Researcher: The target is an inhibitor I9 domain-containing protein from Psathyrellaceae, possibly a single domain of it: MSETGKFIVVFKDGVTSAQIDDYASKVNQAGGDVKNRFDQSGGILNGFSATIPTSFLGNLQGDDLISYIEPDGVVTTQAL

The starting binder is a nanobody: EVQLVESGGGLVQPGRSLTLSCAASGFTLSGYASGWYRQAPGKQRELVAAIYRELLNYADSVKGRFTISRDNAKNSIYLQMNSLRPEDTALYYCARANSGFDIPLTLVWGQGTQVTVSS

This is the structural model for those sequences.
């Protein structure tokens, strides 16, 4: 079983839902699991939550279209 | 208790400007994605502008005319609306994301402030 973590992936302004579909597919193909999409039409947050294999995180962290990859809970907590 | 209170709406002529304010209480606004939605009569509520950390997002219909900003010291967000058009007439709502890994995105809403643009 590959090691995975819980993350929220936040994309840059102007990234389309179709592009986000591609990234969600890549996460799933890598053995992750996209849990919730936040980027629906008229959405306040352009991203999704997912379990992501640690081995795949580097591919996402280097990507031009991604602004933040955050540990679970950062977007919705008062803990900042 | 968590609250969002909008203010600054009113009746204005086309081409004029308004600034909307949203004061948050019961939570620290800077930790959340937040923004402005609007609902015109007979239409669905739509995103106008959003802010999260350094990221800004605008509806195409308002790009170049509206600016969202956040003042962390006042725990508030603002919408500067310039070059207003009759099509901008709507009830404007402040909103905060309520989401997490296992939590589908939902929004905490303010009560809304009316903006009416009429010639």

Where do they meet?

Modeller: The site spans target strands carrying Ile8, Val10, Asn36, Tyr68 and Glu70, and loops carrying Asp13, Phe38, Ile44, Leu45 and Asp72. The nanobody meets it with its three binding loops, CDR1 to CDR3, and part of its framework. Numbering is sequential along each chain, with no antibody scheme. All structures and shifts in binding here are computed, and none is confirmed by measurement.

Researcher: Each candidate changes the reference, the best binder so far. What happens with valine in place of Ala50 and histidine in place of Asn98?

Modeller: Predicted affinity falls. The binder's Ala50, in CDR2, rests against target Ile44, while Asn98 in CDR3 only grazes target Thr76. The candidate cannot be placed reliably, so crowding by the larger side chains is just a guess, and neither change can be singled out.

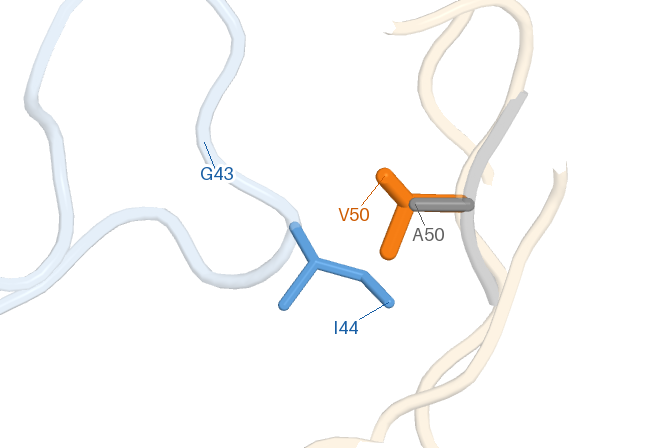
Valine in place of Ala50, overlaid on the reference pose near target Gly43 and Ile44, with the old side chain gray, the new one orange and the target blue. Here and below, any dashes link polar atoms that lie close in one sampled model; the text counts only contacts that most of the models share.

Researcher: And methionine in place of Leu105?

Modeller: The modelled interaction is about as strong as before, and the reference stays. Either side chain at this CDR3 position lies against target Phe38 and Ile44, suggesting that both suit this hydrophobic patch. Binder Tyr32 and Tyr37 lose some contacts at no evident cost.

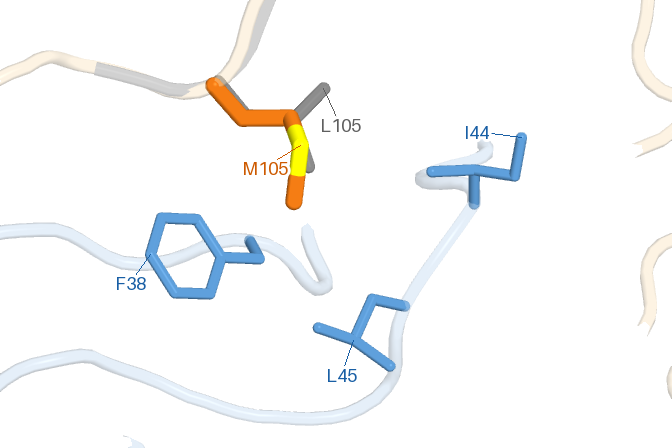
Methionine in place of Leu105, beside target Phe38, Ile44 and Leu45.

Researcher: What about glutamate in place of Phe101?

Modeller: The modelled interaction gets weaker. Phe101, in CDR3, nestles among target Lys6, Lys35, Ser49, Ala50 and Thr51, and its backbone hydrogen-bonds to target Asn36 and Ser49. The candidate's pose is uncertain, but a small charged group plausibly cannot replace the broad ring, even with lysines nearby.

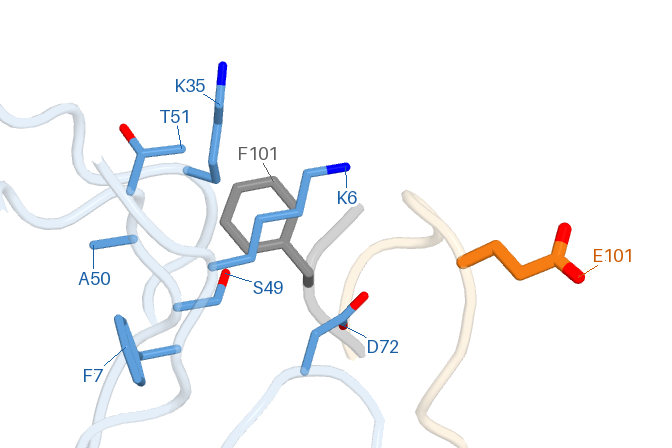
Glutamate in place of Phe101, overlaid on the reference pose near target Lys6, Lys35, Ser49 and Asp72.

Researcher: In CDR2, how does lysine in place of Tyr52 fare with methionine in place of Leu55?

Modeller: With that pair, predicted affinity falls. Tyr52 touches target Val10 and hydrogen-bonds to target Glu70; lysine forms a salt bridge with Glu70 but leans on target Tyr68. Position 55 moves from target Lys12 to Val10. The charge pairing may not repay the lost ring, although either change could be responsible.

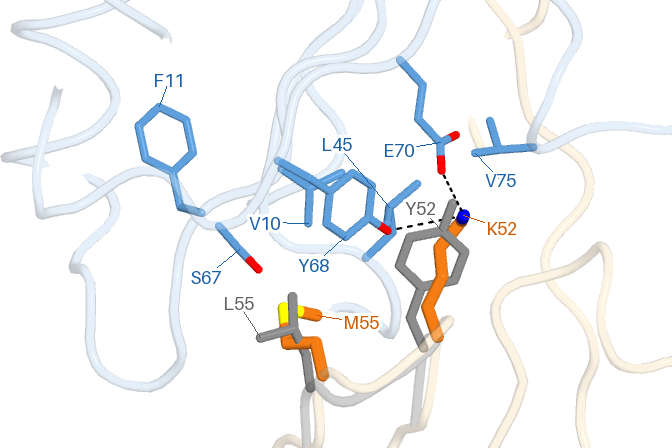
Lysine in place of Tyr52 and methionine in place of Leu55, near target Val10, Tyr68 and Glu70.

Researcher: What does threonine in place of Asn57 do?

Modeller: Predicted affinity rises, and this candidate becomes the reference. Asn57 in CDR2 only skims target Asp13 and Gly43, whereas threonine settles against Asp13. Binder Tyr52, Arg53 and Leu105 also gain packing with target Val75, Glu70 and Ser41, respectively, while binder Tyr32 loses some with target Thr77. Threonine branches close to the backbone, which may help seat the loop.

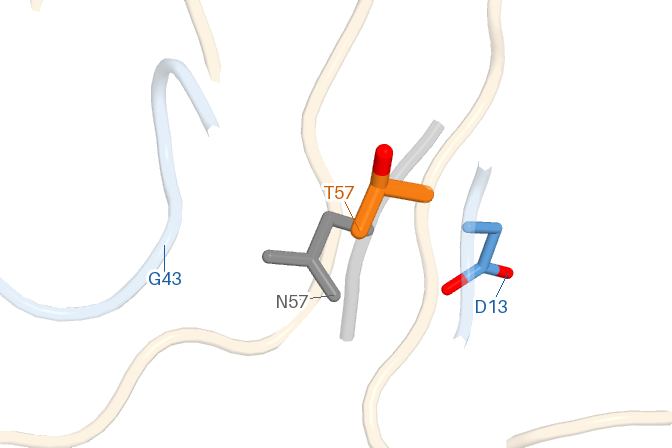
Threonine in place of Asn57, beside target Asp13 and Gly43.

Researcher: With Thr57 carried forward, what about phenylalanine in place of Leu107?

Modeller: That gives a weaker modelled interaction. Both residues reach target Ile44 from CDR3, so the contacts do not explain the loss. Perhaps a rigid, flat ring fits there less comfortably than leucine.

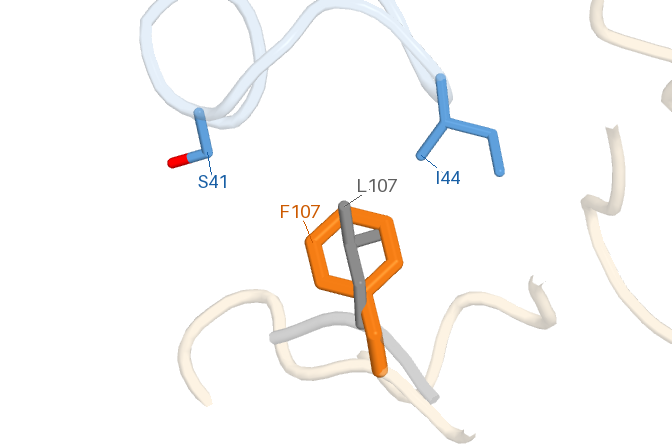
Phenylalanine in place of Leu107, near target Ser41 and Ile44.

Researcher: And leucine in place of Ala95, together with histidine in place of Asp102?

Modeller: Predicted affinity falls sharply. Both changes are in CDR3. Leucine presses on target Ile44, which alanine hardly reaches, but binder Tyr37 and Leu107 lose their hold on it, with Tyr37 now hydrogen-bonding to the backbone of target Gly42. Histidine, like aspartate, makes only faint contact around target Asn36. Leucine may displace its neighbours, though its effect is not isolated.

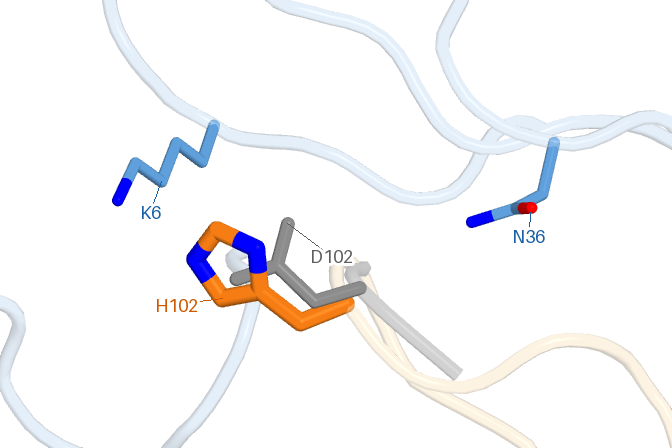
Histidine in place of Asp102, near target Lys6 and Asn36.

Researcher: What comes of threonine in place of Asp102 and lysine in place of Ile103?

Modeller: The modelled interaction weakens. The original CDR3 residues sit at the fringe of the interface, and both replacements make backbone hydrogen bonds to target Asn36. Binder Ser99 gains packing with target Thr76, while binder Leu105 leaves target Ser41. These contacts offer no clear cause, and they show that added hydrogen bonds need not mean improvement.

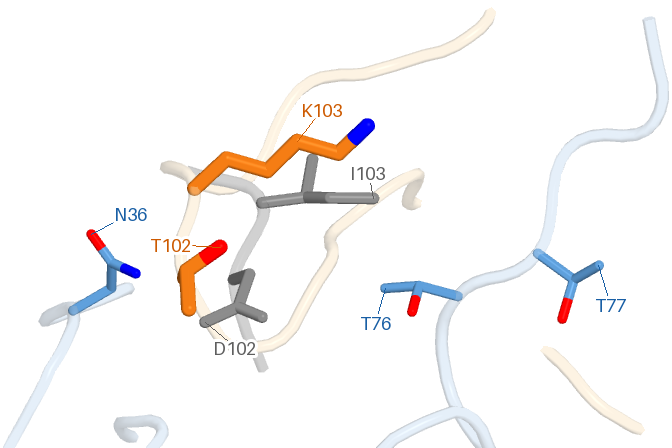
Threonine in place of Asp102 and lysine in place of Ile103, near target Asn36, Thr76 and Thr77.

Researcher: How about valine in place of Ile103 alone?

Modeller: Predicted affinity is essentially unchanged, so the reference keeps isoleucine. Both brush target Asn36 and Phe38, and the shorter valine gives up a marginal contact with target Thr76. The extra carbon appears to matter little here.

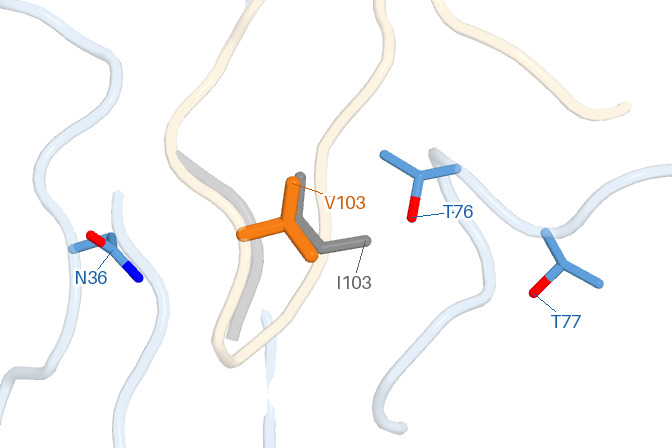
Valine in place of Ile103, near target Asn36, Thr76 and Thr77.

Researcher: And proline in place of Phe101?

Modeller: Here predicted affinity falls. The ring's packing and the backbone hydrogen bonds disappear, leaving a glancing contact with target Asp72. Proline is smaller, lacks an amide hydrogen and restricts the backbone, any of which could hurt. A new salt bridge between binder Asp102 and target Lys6 does not make up the difference.

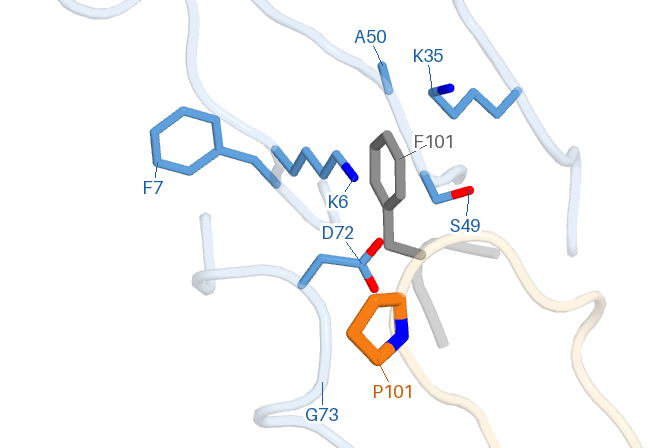
Proline in place of Phe101, near target Lys6, Lys35, Ser49 and Asp72.

Researcher: What about alanine in place of Tyr52, with leucine in place of Ile103?

Modeller: The modelled interaction gets weaker. In this reference, Tyr52 lies across target Val10, Tyr68, Glu70 and Val75 and hydrogen-bonds to Glu70. Alanine retains only the Tyr68 contact, and binder Glu54 and Ser99 lose backbone hydrogen bonds to the target. Position 103 stays peripheral, so the missing tyrosine is the likelier cause, though the pair cannot prove it.

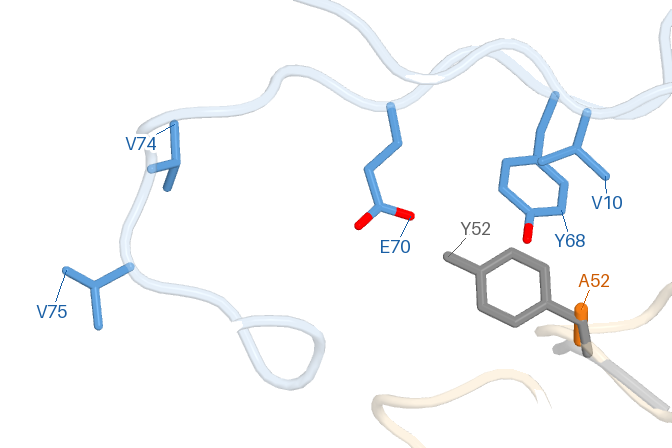
Alanine in place of Tyr52, near target Val10, Tyr68, Glu70 and Val75.

Researcher: Suppose leucine in place of Ile103 comes with leucine in place of Pro104?

Modeller: Predicted affinity falls for that candidate. The original residues lightly touch target Asn36, but neither leucine keeps a lasting target contact, and binder Leu105 comes away from target Ile44. Proline's rigidity may help position this stretch of CDR3, but the two changes are not separated.

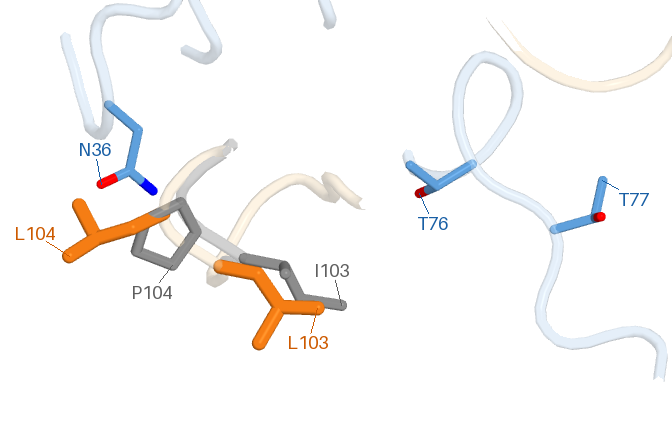
Leucine in place of both Ile103 and Pro104, near target Asn36, Thr76 and Thr77.

Researcher: What happens with aspartate in place of Gly100?

Modeller: The modelled interaction becomes weaker. This CDR3 glycine just reaches several target residues, including Ile8, Phe38 and Thr76. Aspartate brings a negative charge close to target Asp72, and binder Leu105 loses contact with target Ile44. Repulsion is a likely reason, possibly along with limited room.

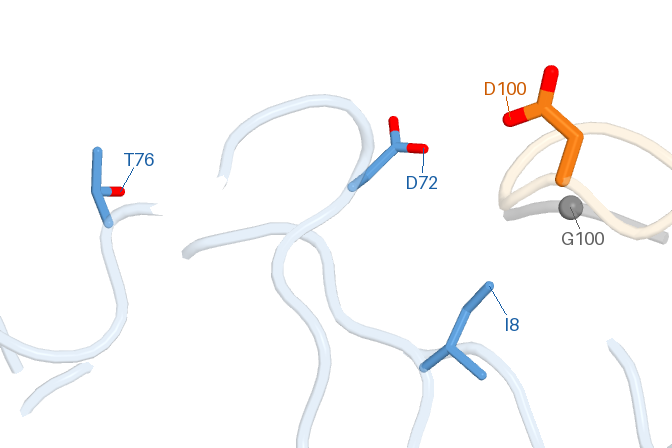
Aspartate in place of Gly100, near target Ile8, Asp72 and Thr76.

Researcher: And isoleucine in place of Leu55?

Modeller: Predicted affinity falls. The side chain shifts from target Lys12 to target Ser67 and Tyr68. Around Tyr68, binder Tyr52 loses its packing and binder Glu54 trades a backbone hydrogen bond for a different one. Methionine also leaves Lys12 in its paired candidate, so leucine's particular shape may suit this spot.

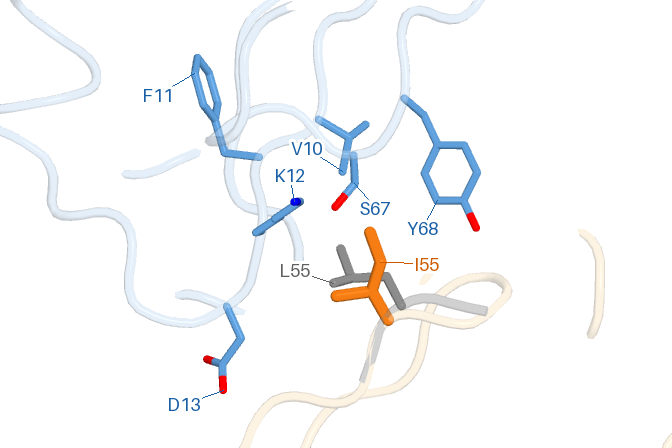
Isoleucine in place of Leu55, near target Lys12, Ser67 and Tyr68.

Researcher: How does histidine in place of Arg53 fare with tyrosine in place of Ala97?

Modeller: The modelled interaction gets much weaker. Arg53 in CDR2 lies against target Tyr68 and forms a salt bridge with target Glu70, while Ala97 in CDR3 sits at the edge of target Ile44. No dependable pose emerges for the candidate. Mostly neutral histidine could forfeit the bridge and bulky tyrosine could clash, but both ideas are inferences.

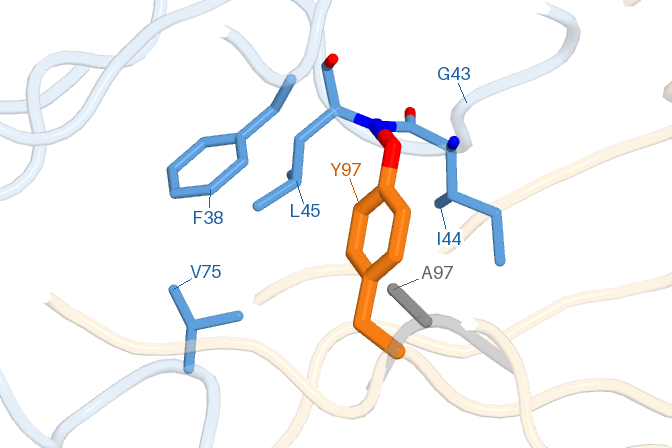
Tyrosine in place of Ala97, near target Phe38, Ile44 and Leu45.

Researcher: What about tyrosine in place of Arg53, by itself?

Modeller: Predicted affinity falls. Tyrosine keeps the contact with target Tyr68 but loses both the packing and the salt bridge with target Glu70. Although binder Tyr52 gains contact with target Leu45, this single change suggests that arginine's charge and reach matter.

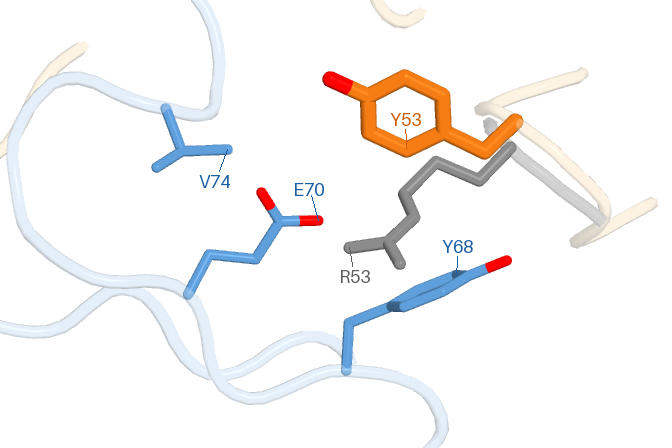
Tyrosine in place of Arg53, near target Tyr68, Glu70 and Val74.

Researcher: And methionine in place of Ser34, with phenylalanine in place of Ser99?

Modeller: Predicted affinity rises sharply, and this candidate becomes the reference. Ser99 in CDR3 touches target Phe38 and makes a backbone hydrogen bond to target Thr76. Phenylalanine gives up that bond and spreads across target Ile8, Phe38 and Leu45. Position 34 in CDR1 scarcely reaches target Ile44 either way. Binder Ala97 closes onto Ile44, and binder Tyr52 exchanges target Val75 for Leu45. Covering the hydrophobic patch with a ring plausibly explains the gain, but methionine may contribute indirectly, so the credit belongs to the pair.

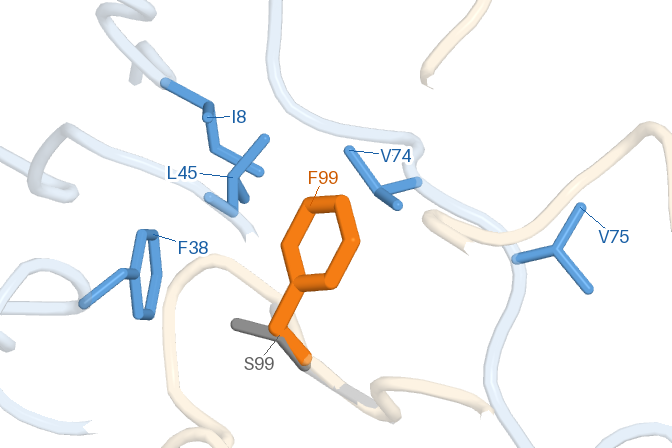
Phenylalanine in place of Ser99, near target Ile8, Phe38 and Leu45.

Researcher: Which design is best overall?

Modeller: It is the one carrying Met34, Thr57 and Phe99, with a confidently modelled interface and predicted affinity far above the start. Its sequence is: EVQLVESGGGLVQPGRSLTLSCAASGFTLSGYAMGWYRQAPGKQRELVAAIYRELLTYADSVKGRFTISRDNAKNSIYLQMNSLRPEDTALYYCARANFGFDIPLTLVWGQGTQVTVSS

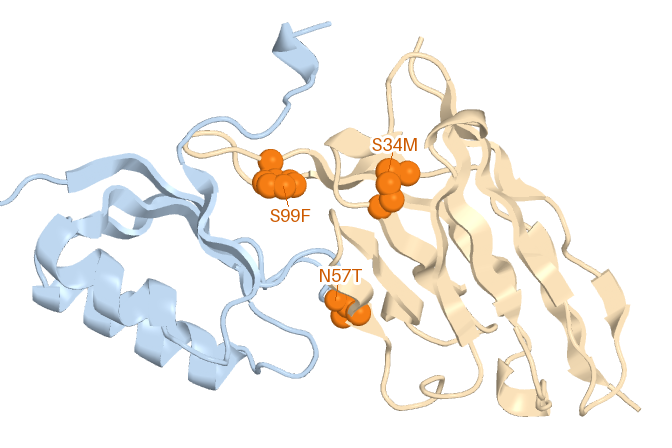
The whole final complex, with the target pale blue, the binder pale orange and the side chains that differ from the start as orange spheres.

Researcher: What does this target want from a binder?

Modeller: The predictions favor well-fitted hydrophobic cover over target Ile8, Phe38, Ile44 and Leu45. The binder supplies it through Phe99, introduced with Met34, along with leucine or methionine at 105 and leucine at 107. Its framework residues Tyr37 and Leu47 and its small Ala50 and Ala97 complete the surroundings of target Ile44.

Beside that patch, they favor phenylalanine at binder position 101, between target Lys6 and Lys35. In CDR2, they favor Tyr52 for packing and a hydrogen bond to target Glu70, positively charged Arg53 for a salt bridge to the same residue, Leu55 against target Lys12, and Thr57 against target Asp13. Binder position 103 tolerates valine as well as isoleucine.

The predictions argue against removing the binder's ring at 101 or its charge at 53, putting an acid at 100 near target Asp72, and using isoleucine at 55 or phenylalanine at 107. Enlarging binder Ala50, Ala95 or Ala97, or replacing binder Tyr52 or Pro104, also looks risky, though that evidence comes only from paired changes. Added bulk appears to be favored where it covers hydrophobic target surface while leaving the neighbouring side chains seated.